# A helical minibinder against a DUF721 protein

The starting design is an 87-residue minibinder that lays two helices against a mostly loop-built surface of its target, a DUF721 domain-containing protein from Nitrospirota.

Target sequence: MKTSLRVNSSDIPLNVFTQEYIANVLFGIVRSFGPDAKEINLIIDAGILSIGTDRGPLKLRKDFSRQLIHNTIKGMLSPLKGVLWLENITISSRKTHKQAAVGDRK

Starting binder: SLEAEAAYLLRMVTVTKTNLVKIRRRLRELAEEDAAADPGAVEEAAERETERKILQNSLPGQKAKLPRLQVRHVEVAGEAERARRNN

Here is the predicted structure of the unmutated complex.
Amino acid sequence: MKTSLRVNSSDIPLNVFTQEYIANVLFGIVRSFGPDAKEINLIIDAGILSIGTDRGPLKLRKDFSRQLIHNTIKGMLSPLKGVLWLENITISSRKTHKQAAVGDRK
Amino acid sequence: SLEAEAAYLLRMVTVTKTNLVKIRRRLRELAEEDAAADPGAVEEAAERETERKILQNSLPGQKAKLPRLQVRHVEVAGEAERARRNN
């Protein structure tokens, strides 16, 4: 799995472990609210959370669900170097088929 | 409401000032760590340079945002005060 992260208009470099960790959290969240997705784009801007997937936008109707996701994302990102506050967050995660190497050459 | 918007803008001014203090303080700390570092500690130096670049990239946006928020706060606070007088 691969993840890219921007915080406060800066790209935040992520090692492989951190990319996979964030991706697993995001895909676990999305699975709770809709069909399995292969790509997730999560944005927090001006306190507003939006989540898009390759299967369409995720609808979050309950304030508890929004707060839970919001706090999960903030807690996950706050230990990262260069992240001194969390104002604008953009996370893009996608699944890769690395375990499918038997069927596909790479 | 105008009063709620003025309060929000004041909080954003405060947050922006705090963020500028945090960036400048952390950049000073990184410079001090560079000066005190063992020359052979190459990975730590690379990590500090990565962090420095992230913070330097964040600084101009916060600096530009502050005066815009201050002006907007004064405008909305004045509108709220006039609205209270006309009530």

Every structure and outcome here is a computed prediction, and none comes from an experiment.

Binder helix 1 sets N19 and I23 against target W85, and K22 and R26 against target L84, whose backbone also takes a hydrogen bond from K22. Along helix 2, T50 meets target P13, E51 meets target K81, and I54 and L55 together cover target I12, G82 and L84. Further on, Q62 rests on target W85 and K65 forms a salt bridge with target E87.

Each step changes the binder and is compared with the current lead, initially this design.

## Around target K81, L84 and W85

Step 1 changes K to R at position 22, E to R at 47 and E to A at 51. The lysine holds target L84, while E51 leans on target K81 and E47 grazes it. Predicted binding deteriorates sharply, and the variant has no reliable placement. Removing two acids and adding an arginine near a target lysine may make the local charge unfavorable.

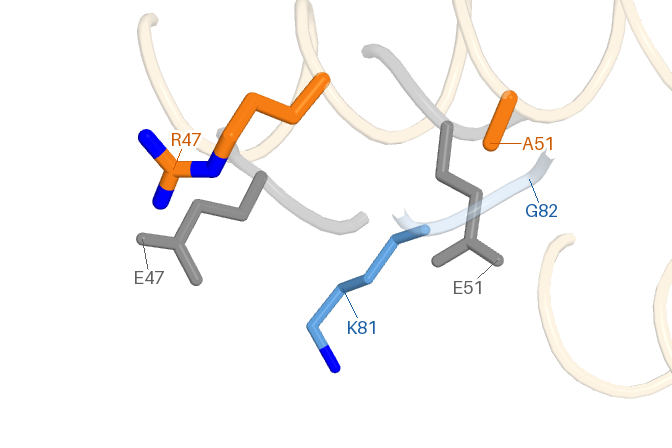
E to A at 51 and E to R at 47 beside target K81 and G82, with old side chains gray, new ones orange and target residues blue. In every panel, a dashed line is a polar contact in that particular model; the description keeps to bonds found in a majority of the models.

Step 2 changes T to S at position 18, S to H at 58 and G to H at 61. Only S58 reaches the target, brushing its N8, S10 and W85. The set likely disfavors complex formation, and no dependable pose emerges. Histidine may be too bulky at 58, though its effect is not isolated.

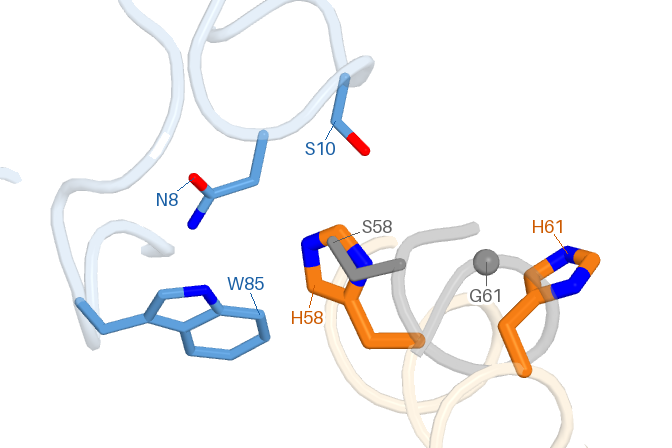
S to H at 58 and G to H at 61, with target N8, S10 and W85.

Step 3 changes E to D at position 47, I to L at 54 and K to Q at 65. E47 skims target K81, I54 covers target I12 and G82, and K65 pairs with target E87. Affinity probably sinks far below the current lead's, with the pose unresolved. Glutamine cannot keep the salt bridge, and leucine's different branching may fit less well.

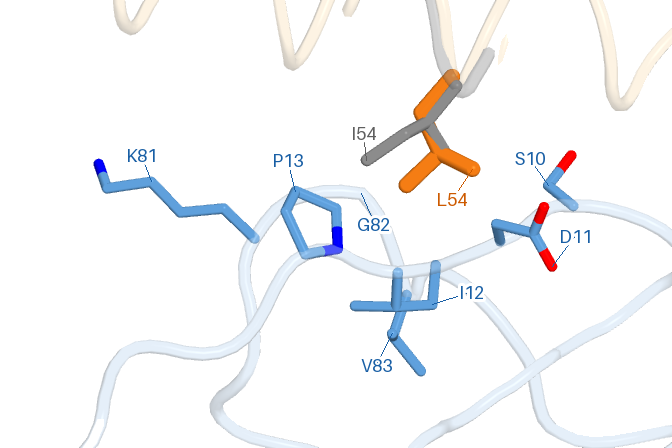
I to L at 54, overlaid on the earlier pose, near target I12, P13 and G82.

Step 4 changes R to V at position 26, E to A at 47 and Q to R at 62. The originals touch target L84, K81 (faintly) and W85, respectively. Bearing these substitutions, the binder is predicted to bind much less strongly and finds no clear seat. Valine may fall short of target L84, and arginine may sit poorly on the tryptophan.

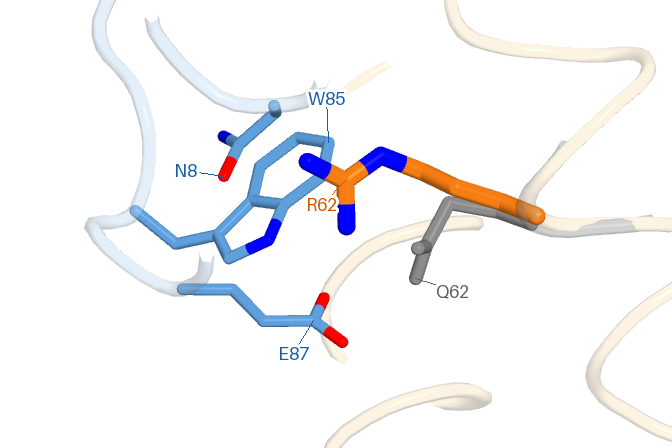
Q to R at 62, overlaid on the earlier pose, with target N8, W85 and E87.

Step 5 changes K to R at position 22, E to Q at 47 and E to D at 51, revisiting the contacts with target L84 and K81. Modelled binding deteriorates greatly, and the placement is uncertain. As in step 1, the cause could be arginine at 22 or a disturbed acidic patch opposite target K81.

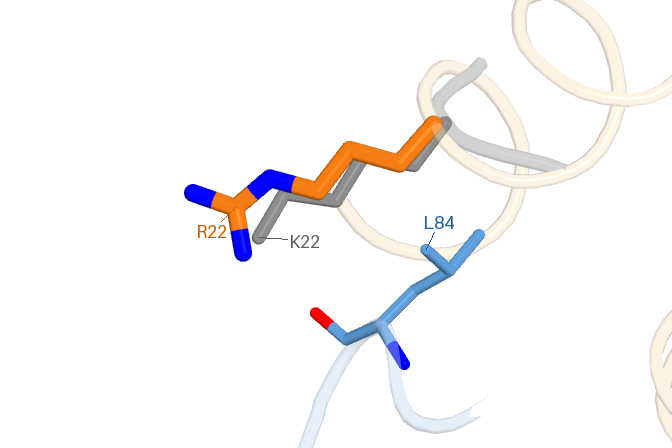
K to R at 22, overlaid on the earlier pose, beside target L84.

Step 6 changes T to E at position 50, E to W at 51 and Q to M at 62, which rest on target P13, K81 and W85 in that order. The combination likely disfavors complex formation heavily. There is no trustworthy pose to inspect, but a tryptophan at 51 could crowd the target loop.

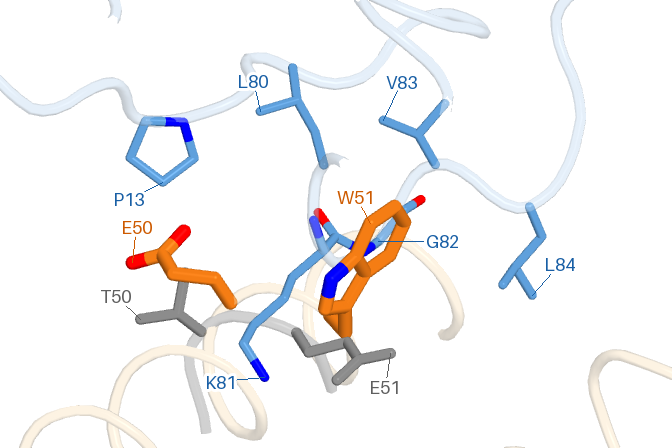
E to W at 51 and T to E at 50, overlaid on the earlier pose, near target P13, K81 and G82.

Step 7 changes E to D at position 51, N to I at 57 and S to L at 58. E51 lies against target K81, and the other two lightly touch target S10. Affinity probably drops far below the current lead's, and no pose is well defined. The shorter acid may lose reach, while two hydrophobic side chains offer a polar loop no hydrogen bonds.

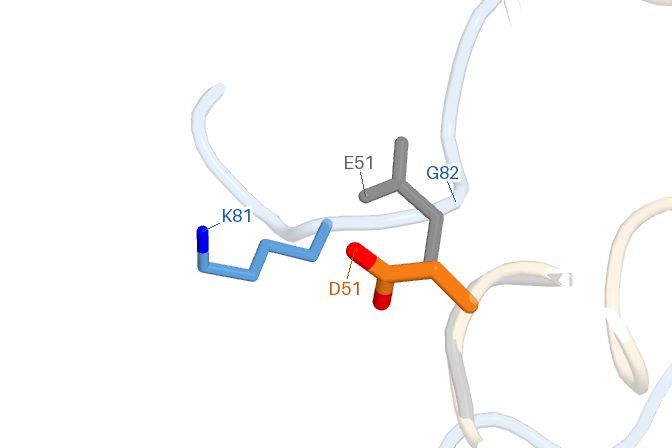
E to D at 51, overlaid on the earlier pose, with target K81 and G82.

Step 8 changes I to L at position 23, I to K at 54 and K to N at 65. I23 contacts target W85, I54 target I12 and G82, and K65 target E87. This binder is expected to bind far more weakly and cannot be placed reliably. Putting a charge into a hydrophobic contact and giving up the salt bridge are both plausible costs.

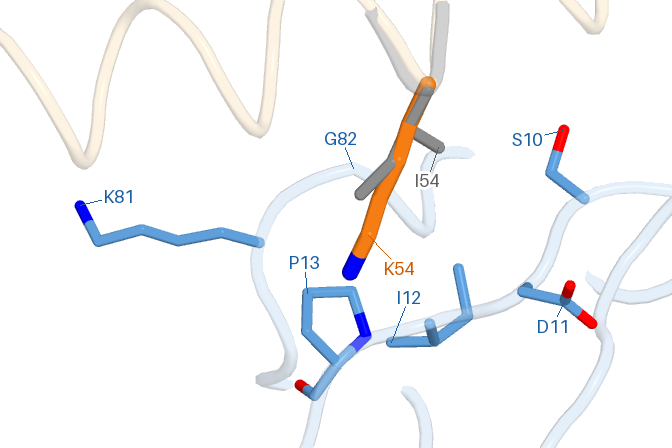
I to K at 54, overlaid on the earlier pose, near target I12, P13 and G82.

Step 9 changes I to M at position 23, S to Y at 58 and Q to L at 62. All three border target W85, the serine only marginally. Computed binding deteriorates steeply, leaving no credible pose. Reshaping three neighbors of one ring may spoil the fit around it.

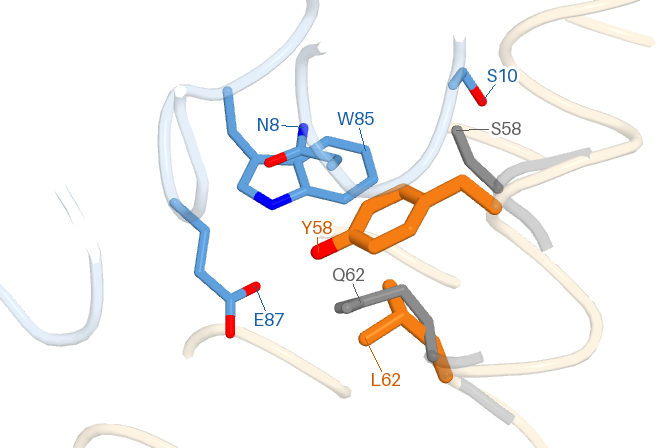
S to Y at 58 and Q to L at 62, overlaid on the earlier pose, with target N8, S10 and W85.

## Target E87 and the loop from S9 to P13

Step 10, still built on the starting design, changes M to K at position 12, G to H at 61 and Q to E at 62. M12 and G61 have no lasting target contact, and Q62 lies on target W85. The set likely favors complex formation by a wide margin, and all three changes pass into the current lead.

Binder K12 now makes a salt bridge with target E87, and H61 rests on target S9. Binder N57 gains hydrogen bonds to target S10 and the S9 backbone, while K22 loses its bond to target L84. E62 stays on target W85 but brings a like charge near target E87. The added contacts plausibly outweigh that repulsion, though no single change can take the credit.

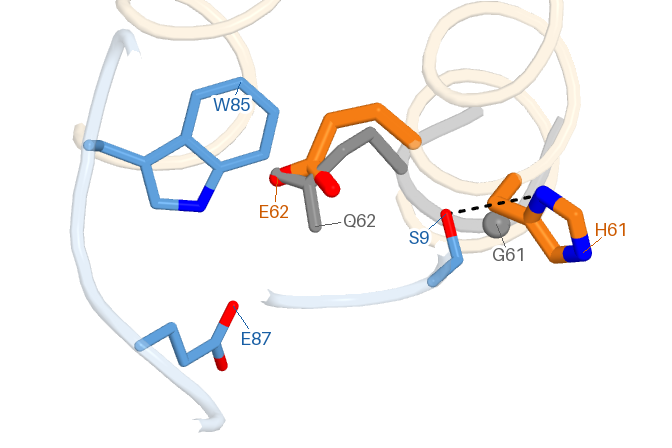
Q to E at 62 and G to H at 61, with target S9, W85 and E87.

Step 11 changes E to L at position 5, T to S at 50 and E to M at 79. Only T50 has a steady partner, target P13. Affinity probably stays about level with the current lead's, so nothing is carried forward. Serine only grazes the proline and the other two remain outside the interface, suggesting that the threonine's methyl group matters little.

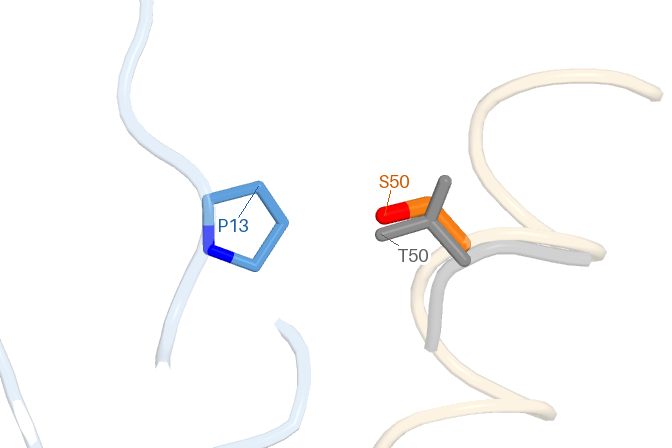
T to S at 50 beside target P13.

Step 12 changes E to D at position 3, T to S at 50 and S to N at 58. E3 has no steady partner, T50 touches target P13, and S58 in the current lead hydrogen bonds to target S10. With these substitutions the binder is predicted to bind more strongly, and it becomes the current lead.

N58 keeps the bond to target S10, S50 skims the proline, and D3 remains unengaged. Since serine at 50 also appears in the neutral step 11, asparagine is a reasonable candidate for the gain, but the contacts do not explain it.

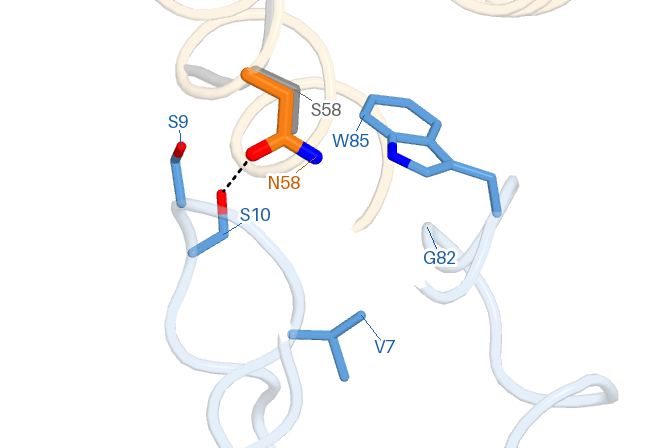
S to N at 58, with target S9, S10 and W85.

## Where target W85 meets the serine loop

Step 13 changes K to E at position 22, N to Q at 58 and E to V at 62. K22 now only brushes target L84, N58 bonds to target S10, and E62 sits on target W85 near E87. Affinity probably falls far below the current lead's.

E22 still brushes the leucine and V62 still meets the tryptophan. Q58 leans on target S10 and bonds to the backbone of target V7, while binder N57 loses its hydrogen bonds to the loop. The longer amide may push its neighbor out of register.

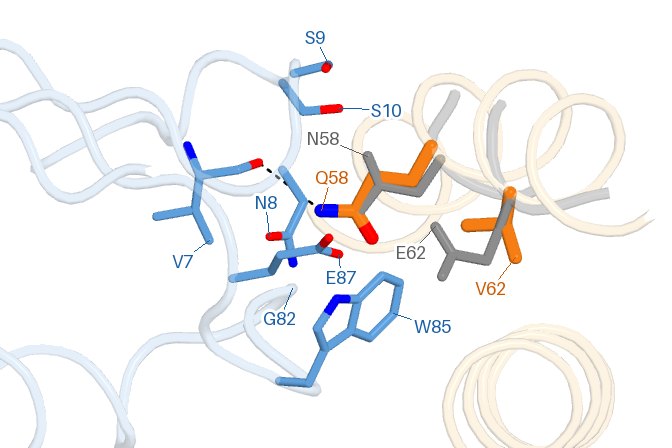
N to Q at 58 and E to V at 62, with target V7, S10, W85 and E87.

Step 14 changes N to V at position 19, S to E at 50 and K to G at 65. N19 contacts target W85, S50 grazes target P13, and K65 pairs with target E87. The resulting binder is modelled as binding much less strongly.

The pose shifts: V19 touches target N8 and W85, E50 forms a salt bridge with target K81, and binder Y8 reaches target D45 and A46. However, target E87 loses both binder K65 and K12, and I23 leaves target W85. The new contacts apparently cannot repay those losses, and glycine may also loosen helix 2.

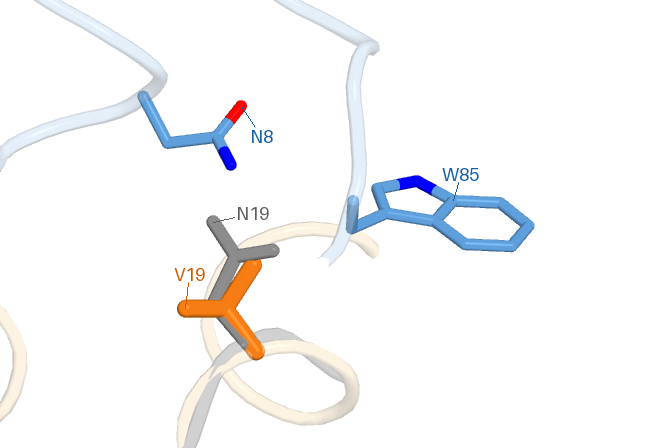
N to V at 19, with the old binder overlaid on the new pose, beside target N8 and W85.

Step 15 changes I to L at position 23, E to D at 51 and N to D at 58. I23 meets target W85, E51 target K81 and G82, and N58 target S10. Predicted binding deteriorates severely, with no settled pose. These conservative-looking swaps alter branching, reach and charge, any of which could matter in a close fit.

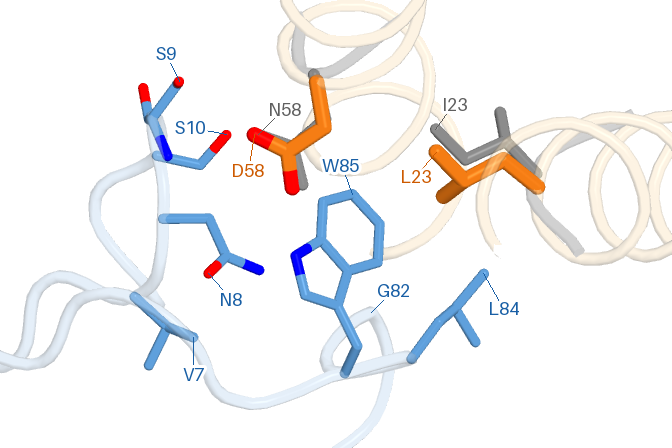
N to D at 58 and I to L at 23, overlaid on the earlier pose, with target S10, L84 and W85.

Step 16 changes D to E at position 3, N to Q at 58 and H to N at 61. D3 is unengaged, N58 bonds to target S10, and H61 rests on target S9. Together these likely disfavor complex formation.

Q58 keeps a bond to target S10 and touches target W85, but N61 lets go of the target. The loop also loses its hydrogen bonds to binder N57 and the I54 backbone. N57 comes loose in both variants with glutamine at 58, which suggests that the extra length disturbs it.

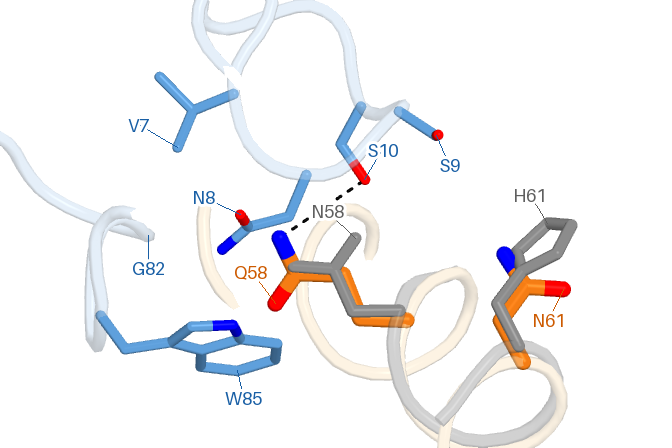
N to Q at 58 and H to N at 61, with target S9, S10 and W85.

Step 17 changes N to D at position 19, E to I at 51 and E to D at 62. N19 and E62 both touch target W85, and E51 lies on target K81 and G82. Affinity probably sinks far beneath the current lead's, and the placement is unreliable. Short carboxylates may be poor partners for the indole, and isoleucine removes an acid near the target lysine.

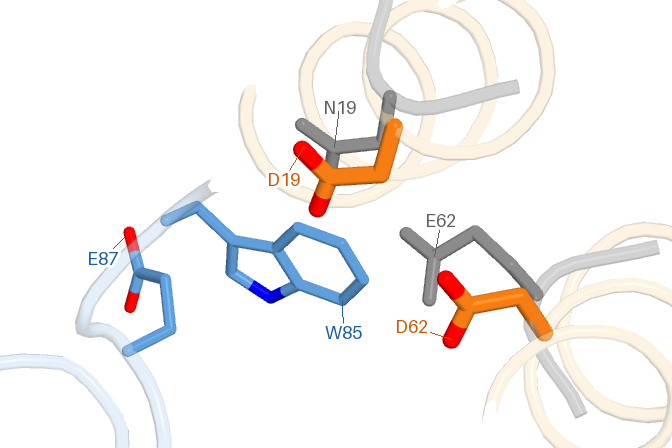
N to D at 19 and E to D at 62, with target W85 and E87.

Step 18 changes K to Y at position 12, N to F at 19 and L to M at 55. K12 pairs with target E87, N19 touches target W85, and L55 covers target G82 and L84. So altered, the binder is expected to bind far less strongly, with no convincing pose. Tyrosine cannot replace the salt bridge, and phenylalanine may crowd the tryptophan.

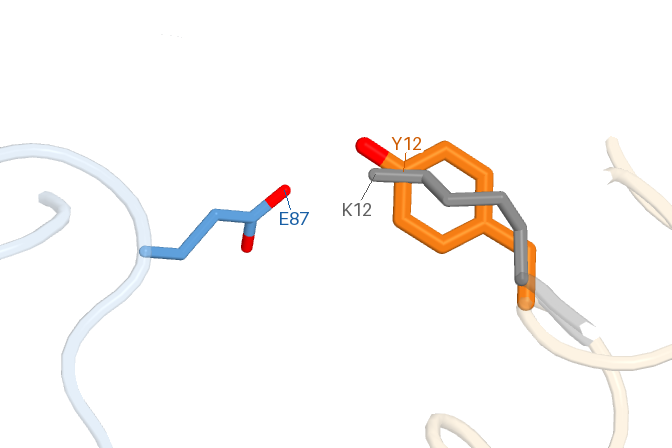
K to Y at 12, overlaid on the earlier pose, beside target E87.

## The whole interface

The best design comes from step 12 and is predicted to bind far better than the start. It carries K12, H61 and E62 from step 10, together with D3, S50 and N58.

Final binder: SLDAEAAYLLRKVTVTKTNLVKIRRRLRELAEEDAAADPGAVEEAAERESERKILQNNLPHEKAKLPRLQVRHVEVAGEAERARRNN

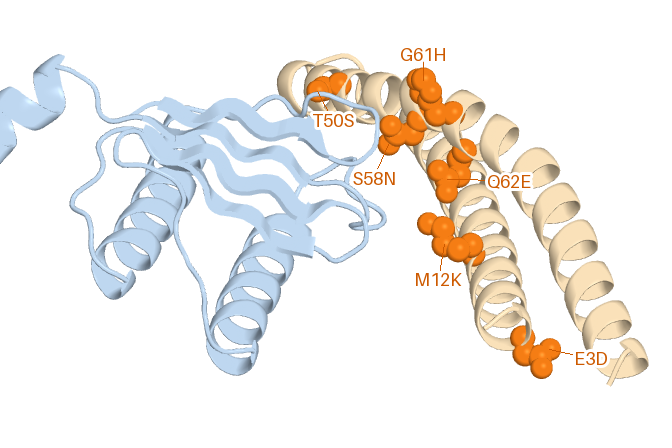
The final complex, with the target pale blue, the binder pale orange and side chains that differ from the start as orange spheres.

This interface is modelled with confidence, but the changes all come in groups, so preferences at single positions remain inferences.

The predictions favor a hydrophobic center, with binder I23 on target W85, I54 on target I12, P13 and G82, and L55 on target G82 and L84. Around it, binder N19 and E62 border the tryptophan, R26 lies along target L84, and a full-length glutamate at 51 meets target K81. They also favor lysines at 12 and 65 facing target E87. Opposite target S9 and S10, they prefer compact hydrogen-bonding asparagines at 57 and 58, with histidine at 61. Position 50 appears to accept serine or threonine.

The changes to avoid are those that accompany weaker predicted binding: removing either of those lysines, replacing glutamate at 51, reshaping or charging the hydrophobic center, and putting glutamine, aspartate or a bulky side chain at 58. A new contact seems worth little here if it costs the salt bridges to target E87 or the hydrogen bonds along the serine loop.